The target is a RES domain-containing protein from a Vulcanimicrobiota bacterium, and the sequence shown may be only one domain of it: MIRAWRLTRRTHAVPSSAAFSGRGAELNGGRWNAVGTPAAYGSASAALAALEYLVHVDPEELPADLVFAEVSFDEVDVESCTPPPGWRESGSETAVTFGEAWLHEQRSLVLAVPSAVIAFEMNYVFNPAHDRAGTLTVAENLIDFIFDDRLLPLSGRQEHPRQGP

The binder is a 72-residue minibinder, and its starting sequence is: NLFDFSGLTYRERYDRFLFLKGIFRDLRRFLRFLKENPEYLKNPEIAKRAEEAEEISEKIDYVINGGGLNLI

This is the structural model for those sequences.
């Protein structure tokens, strides 16, 4: 059993299975999917999921209701990715083309892909259209999360960094 | 059409994401100003603009902080 995590707003994870429906990526596209193709995304660790979120958020606009959603799946359902050259580059369609082929071929339930943030760590892409999609187990309980202020720019500059427990 | 991503390349979606972040920041600043200065909401036109800003802000929030954020 492998676990993966997604950091999102609570309002987008009620019920918790909504965090892995693939609907957001279907509407807006993703690194590994084109608009119109459902795909769900998770990270191999909660720390990576938090970093994936943090690199794209405006610190002034951090939601107060962030939660981790957790999904579990069998390692036999995971396909390893040999990523195509250029998968990481922001102007490249290479990752989308690769992911679209995997999604439409439905050859596996889960694709392990490198993280664009930490390339030797893994994210997971889930195919909601795959026959085994019902085997994904999303934990009912969400885990509340607040970024430590020391990870945020300058808003706390007038004070010493606070220490968490 | 800001929320219609059909036909966009990855690069175009990324640029749209950055553009939406800028709009989101401005809308949230406007709404915070009104929360701190609620007398302005007595003006029906400002109240209408606040409702529109909240609606647009929620749509952008979904792209930035919800269903779409792991896409980058």
């Amino acid at each position: 059993m492998i676990r993966a995590w997604r950091l999102t707003r609570r309002t987008h994870a009620v019920p918790s299975s909504a965090a892995f429906s693939g609907r957001g990526a279907e509407l807006n596209g993703g690194r590994w999917n084109a608009v119109g193709t459902p795909a769900a995304y998770g990270s191999a660790s909660a720390a990576l999921a938090a970093l994936e979120y943090l690199v794209h958020v405006d610190p002034e606009e951090l939601p107060a209701d962030l939660v981790f959603a957790e999904v579990s799946f069998d390692e036999v359902d995971v396909e390893s990715c040999t990523p195509p050259p250029g998968w990481r580059e922001s102007g490249s369609e290479t990752a989308v083309t690769f992911g679209e082929a995997w999604l439409h071929e439905q050859r596996s339930l889960v694709l392990a892909v490198p993280s664009a943030v930490i390339a030797f760590e893994m994210n997971y892409v889930f195919n909601p259209a795959h026959d085994r999609a019902g085997t994904l187990t999303v934990a009912e309980n969400l885990i509340d999360f607040i970024f430590d202020d020391r990870l945020l720019p300058l808003s706390g500059r007038q004070e010493h960094p606070r220490q968490g427990p | 059409n800001l929320f219609d991503f059909s036909g966009l390349t990855y690069r175009e979606r990324y640029d749209r994401f950055l553009f939406l972040k800028g709009i989101f920041r401005d809308l949230r600043r406007f709404l915070r100003f009104l929360k701190e200065n609620p007398e302005y909401l007595k003006n029906p036109e400002i109240a209408k603009r606040a409702e529109e800003a909240e609606e647009i802000s929620e749509k952008i929030d979904y792209v930035i902080n919800g269903g779409g954020l792991n896409l980058i």

The binder meets the target mainly through its first and third helices. Helix 1 runs past two groups of target residues: the loop around N28 to R31, and the acidic stretch from D58 to E61, next to H56. Y10 and R13 sit at the first group, while R25, R28, R29 and R32 face E60 and E61. Helix 3 and the short tail after it lie over target residues R6, R9, H12, Y41 and Y53. D61 pairs with R9 there, Y62 rests on H12 and G24, and L69 lies against Y53 and H56. So the site offers negative charge at one end, positive charge at the other, and some greasy and aromatic surface between them.

Every structure and every outcome below is a model's prediction, not a measurement, and experiments could disagree.

The first design carries K21I. If this substitution is made, predicted binding to the target is likely to be poorer, so the starting sequence remains the working design. K21 sits on helix 1, and its side chain hydrogen-bonds to the backbone of the target's H56. I21 only grazes H56, and T9 also loses its contact with E93. A likely reason is that isoleucine has no polar group to replace the lysine's hydrogen bond.

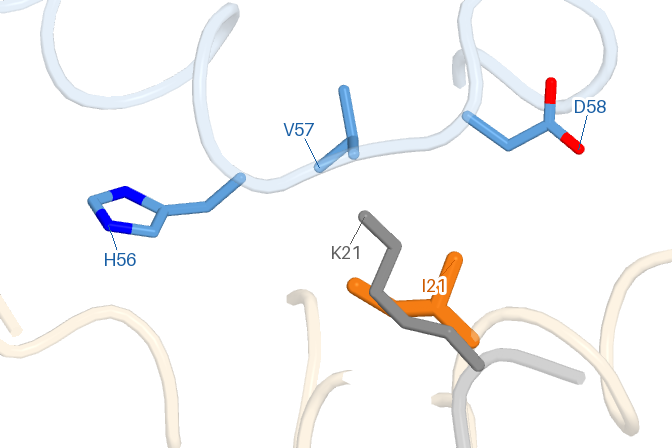
Close-up of K21I beside target residues H56, V57 and D58, with the old side chain in gray, the new one in orange and the target in blue. The close-ups each come from a single predicted structure, whose polar contacts are dashed; some don't hold up in repeat predictions, and the text doesn't count them.

Next comes D61P/L69K/L71F, all on helix 3. If tested, it should come out far behind the working design, by prediction, and it is not kept. Before the change, D61 forms a salt bridge with R9 and hydrogen-bonds to H12, L69 packs against Y53 and H56, and L71 lies on Y41. With all three replaced, the model finds no binding arrangement it trusts, so there are no new contacts to read. Proline cannot supply the negative charge that D61 offers R9, which may be part of the problem, but the three substitutions can't be separated.

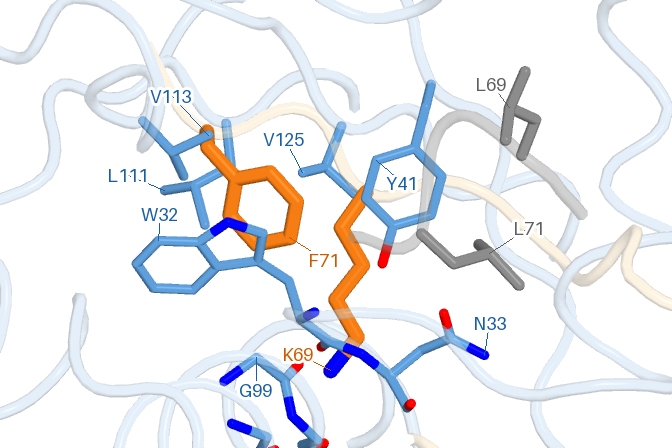
Close-up of L71F and L69K, laid onto the earlier design's pose, near target residues including N33, Y41 and V113.

The next design is F5M/N65D. Its predicted effect on target engagement is an improvement over the working design, and both substitutions are carried forward. At position 5, in the loop before helix 1, phenylalanine touches N28 and V35, while methionine keeps only N28. The larger change is on helix 3. N65 hydrogen-bonds to Y53 and packs on R9 and P63. D65 hydrogen-bonds to T8, Y53 and the backbone of R9, and packs on T8, R9 and H12. An acid plausibly suits this spot because R9 is positively charged, though the pair was tried only together.

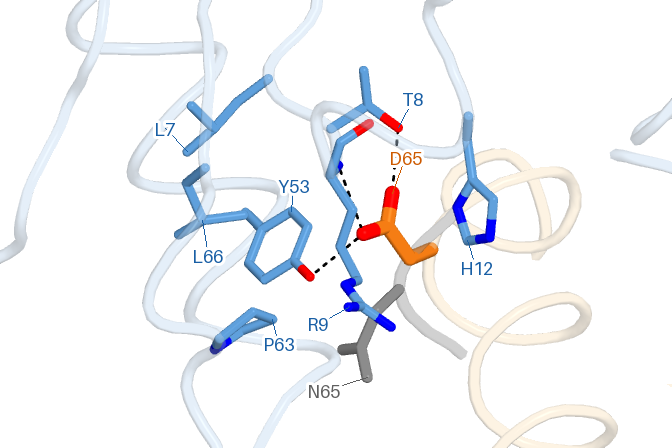
Close-up of N65D among target residues T8, R9, H12 and Y53.

Y14Q/R29N/L71G follows. In this variant, recognition of the target is predicted to be far poorer than in the working design, which stays as it was. Y14 packs on S90, R29 forms a salt bridge with E60, and L71 now rests on G30. The variant yields no reliable docked structure, so what replaces those contacts is unknown. Asparagine is uncharged and cannot pair with E60 as arginine does, which may contribute. Y14Q and L71G also remove bulk, and nothing here tells the three apart.

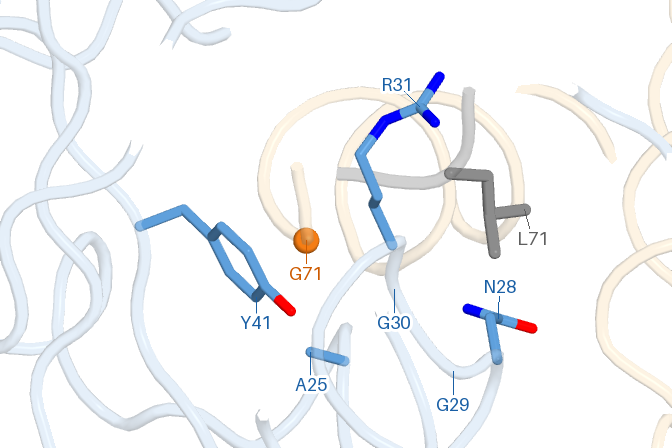
Close-up of L71G, laid onto the earlier design's pose, near target residues G29, G30, R31 and Y41.

F17H/R32A/L69I is expected to weaken binding by a wide margin, and the working design again stands. F17 packs on the target's H56, R32 forms a salt bridge with E61, and L69 touches Y53 and H56. Once more the model is not confident of any pose for the variant. Alanine has no charge to offer E61, so R32A is a reasonable suspect. L69I is the mildest swap on paper, but its own effect is hidden by the other two.

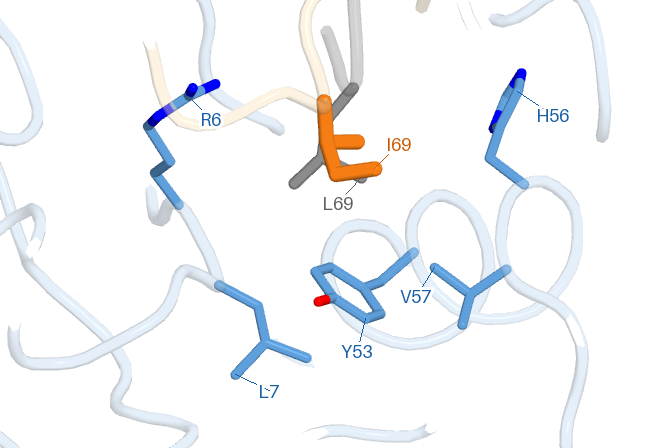
Close-up of L69I near target residues Y53, H56 and V57.

Consider G66V/L69P/N70D, three substitutions near the end of helix 3, which together tend to improve predicted binding. All three join the working design. G66 makes little contact, whereas V66 packs on H12 and its backbone hydrogen-bonds to R6. N70 hydrogen-bonds to R6 and packs on Y41. D70 forms a salt bridge with R6, adds A25 to its packing and keeps the backbone pairing with R31. P69 merely brushes Y53 and H56, where leucine had packed, and Y62 and L71 each lose a contact. The new negative charge opposite R6 is a plausible source of the gain, but the trio wasn't split.

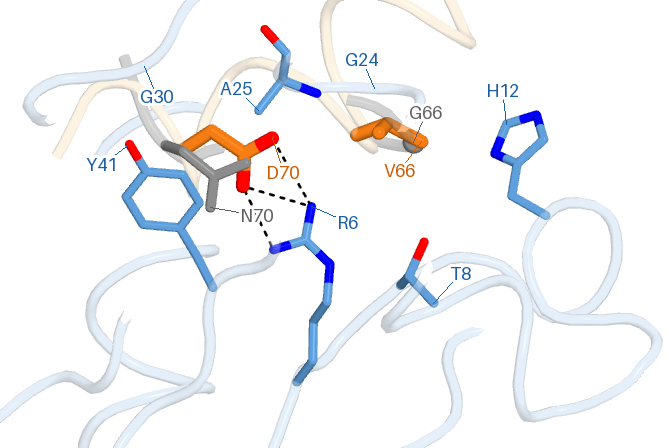
Close-up of N70D and G66V near target residues R6, H12, A25 and Y41.

The next design, D65N/D70G, undoes one earlier change and alters another. If it is made, predicted binding is likely to be poorer, so both aspartates stay. N65 keeps a hydrogen bond to Y53 but loses those to T8, H12 and the backbone of R9, while gaining a backbone hydrogen bond to R6. G70 keeps only the backbone pairing with R31. D61 picks up a hydrogen bond to H12 and Y62 a contact with L27, apparently not enough to compensate. Two negative charges disappear from a part of the target rich in arginine, which fits the decline.

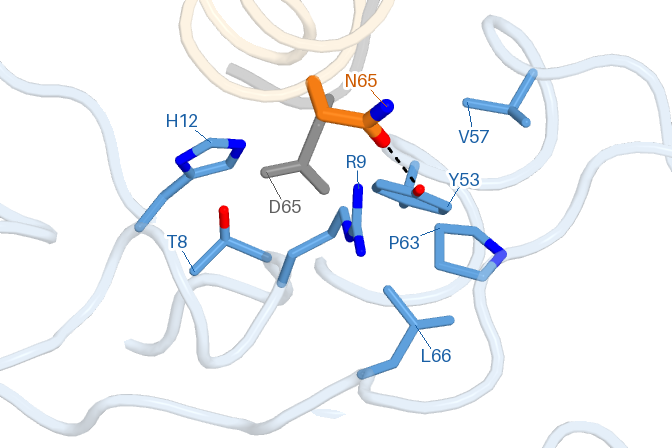
Close-up of D65N among target residues T8, R9, H12 and Y53.

M5A/F24Y touches the opening loop and the middle of helix 1. If tested, it should come out level with the working design, by prediction, and it is not adopted. M5 packs on N28, whereas A5 meets V35 instead. F24 and Y24 both pack on E61, and R13 gains a contact with V35. The contacts shift without a clear net gain or loss, in line with the flat result. Both positions seem to tolerate these changes, unless one substitution masks the other.

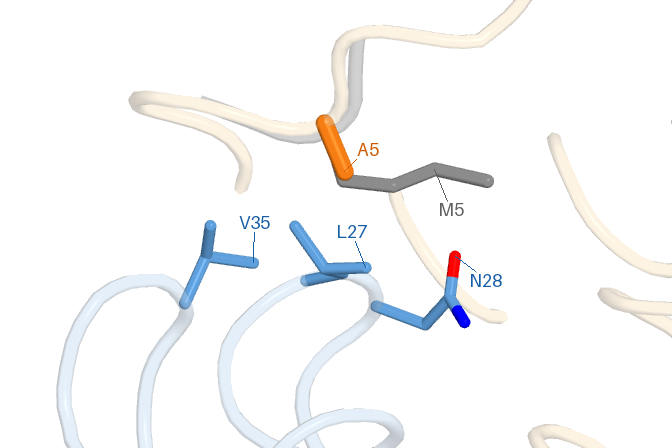
Close-up of M5A near target residues L27, N28 and V35.

R28K/I64K places a lysine on each of the two helices. Its predicted effect on target engagement is a reduction relative to the working design, so neither is kept. R28 packs on E61 and forms a salt bridge with it. K28 still packs there, but the salt bridge is no longer seen, even though lysine carries the same positive charge. The bulkier arginine may simply reach E61 better. I64 hardly meets the target before or after the change, so its share of the loss is unclear.

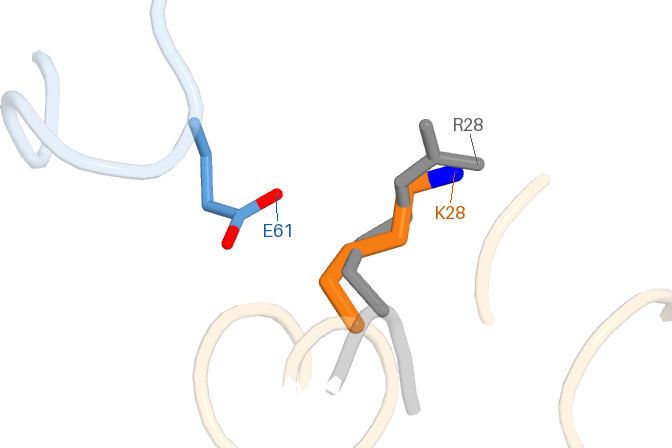
Close-up of R28K facing target residue E61.

Y62W is a single substitution on helix 3. In this variant, recognition of the target is predicted to be improved over the working design, and W62 is carried forward. Y62 packs on H12 alone, while W62 packs on H12, G24 and L27. Tryptophan's larger aromatic surface probably explains the wider coverage. Because nothing else was changed, the predicted gain belongs to this position.

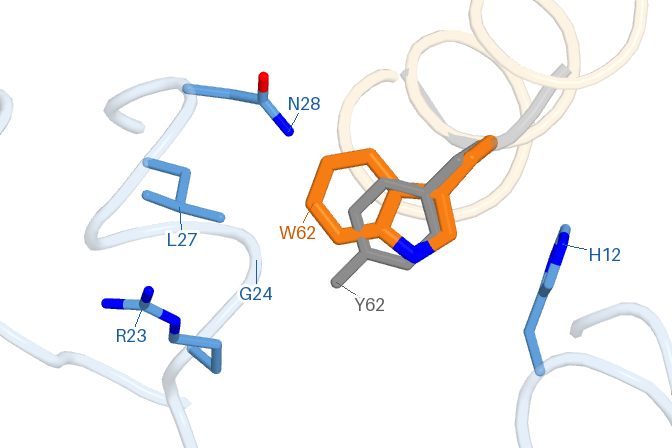
Close-up of Y62W against target residues H12, G24 and L27.

V66T is also made alone. It is expected to weaken binding, so V66 remains. The backbone hydrogen bond from position 66 to R6 survives, but the packing on H12 is gone. Threonine is about the size of valine but more polar, so the likely lesson is that this spot rewards a greasy side chain.

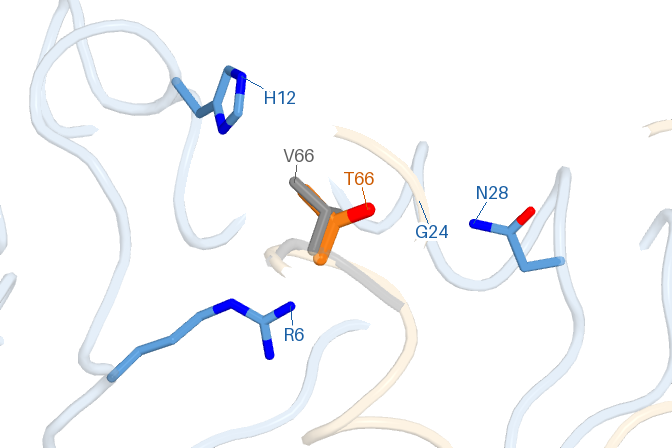
Close-up of V66T near target residues R6, H12 and G24.

Consider R29E/I64L, which tends to worsen predicted binding by a large amount. The working design is unchanged. R29 holds a salt bridge with E60, and E29 makes no lasting contact with the target. Putting a negative charge opposite a negative residue should repel rather than attract, which suits the result. I64 had only light contact with H56 and V57, and L64 has none that lasts, so it offers little further explanation.

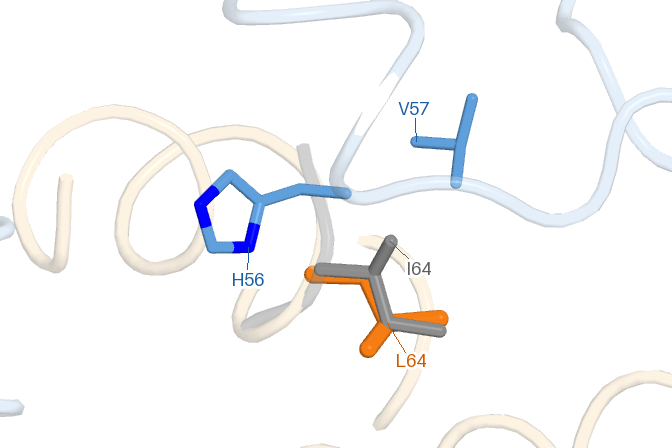
Close-up of I64L near target residues H56 and V57.

The next design is V66E/G68L. If it is made, predicted binding is likely to be far poorer, and it is dropped. E66 hovers near R6, T8, H12, G24 and N28 without firm contact, and the backbone hydrogen bond to R6 is lost along with the packing on H12. L68 does gain packing on H56, and K21 also packs there, while F17 leaves H56 for N28. Swapping a greasy side chain for a charged one at 66 plausibly hurts, though G68L may share the blame.

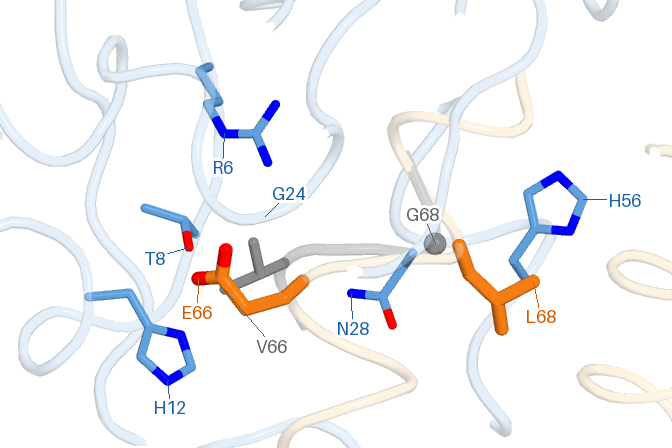
Close-up of V66E and G68L near target residues R6, H12, G24 and H56.

M5L/I64T/D70A spans the opening loop and helix 3. If tested, it should come out far behind the working design, by prediction, which therefore stands. L5 packs on N28 just as M5 does, and T64 makes no lasting contact. A70 keeps the packing on A25 and Y41 and the backbone pairing with R31, but not the salt bridge with R6, since alanine has no charge. Elsewhere K21 loses its salt bridge with D58, and W62 its contact with G24. The missing charge at 70 is the clearest local loss, but it can't be isolated.

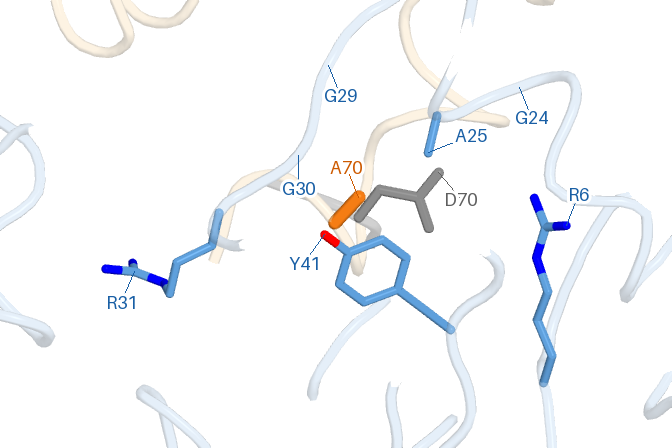
Close-up of D70A near target residues R6, A25, R31 and Y41.

R13E/R29E reverses two charges on helix 1. Its predicted effect on target engagement is a large reduction relative to the working design, and both arginines stay. R13 packs on G29 and its side chain hydrogen-bonds to the backbone of G30, while R29 pairs with E60. The model offers no trustworthy pose for the double variant. Repulsion between E29 and E60 is a likely contributor, and the part played by R13E remains open.

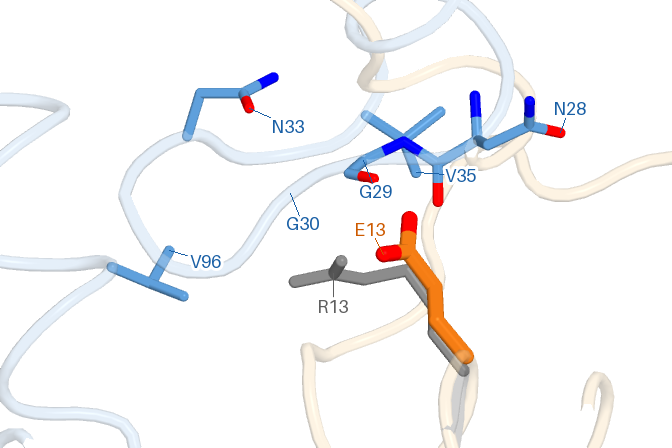
Close-up of R13E, laid onto the earlier design's pose, near target residues N28, G29, G30 and N33.

R11G/F24L/D61N changes two helix 1 positions and one on helix 3. In this variant, recognition of the target is predicted to be poorer than in the working design, so none is kept. R11 packs on S90, and G11 only skims S90 and E93. F24 packs on E61, but L24 has no stable contact. D61 pairs with R9, and N61, which lacks the charge, does not hold on to it. The salt bridges from K21 to D58 and from R29 to E60 also vanish. With so many losses at once, no single substitution can be blamed.

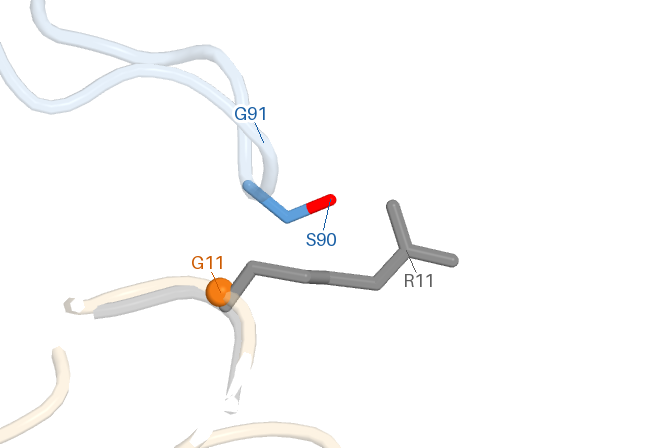
Close-up of R11G near target residues S90 and G91.

The best design overall is therefore the one that took in Y62W, on top of F5M/N65D and G66V/L69P/N70D. It is predicted to be far better than the starting sequence: NLFDMSGLTYRERYDRFLFLKGIFRDLRRFLRFLKENPEYLKNPEIAKRAEEAEEISEKIDWVIDVGGPDLI

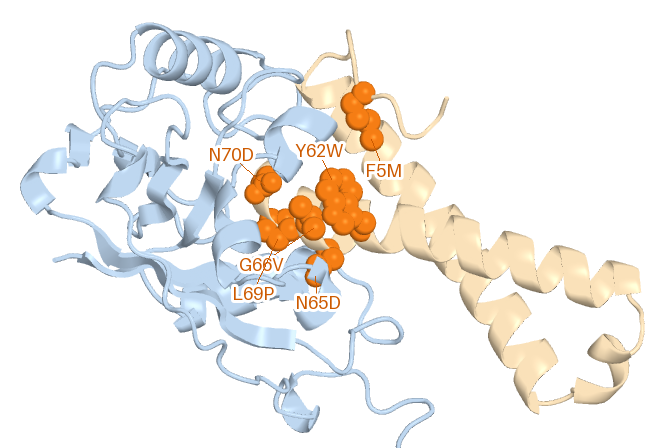
The whole final complex, with the target in pale blue, the binder in pale orange and the side chains that differ from the start as orange spheres.

What does this target want from a binder? At the acidic stretch, the predictions favor positive charge on helix 1. R28 pairs with E61 and R29 with E60, and each variant that altered either one came out worse, though always with other substitutions present. R32 looks similar on thinner evidence. K21 has the cleaner case: replacing it alone with isoleucine cost predicted binding, so a side chain that can hydrogen-bond to the backbone of H56 is favored there.

Over R6 and R9, the predictions favor negative charge on helix 3. D61, D65 and D70 all serve this end, and the variants that neutralized them fared worse, again in combination. Between these charges, position 62 favors a large aromatic, with tryptophan ahead of tyrosine, and position 66 favors valine over threonine. Both comparisons come from single substitutions.

Other positions are less settled. Position 5 seems forgiving, with alanine about as good as methionine when paired with F24Y. Proline at 69 is compatible with a better design, but whether it helps is unknown. Position 64 touches the target so lightly that its contacts give little guidance. What the predictions advise against is acid facing E60, loss of the acids facing R6 and R9, and polar or charged replacements for V66.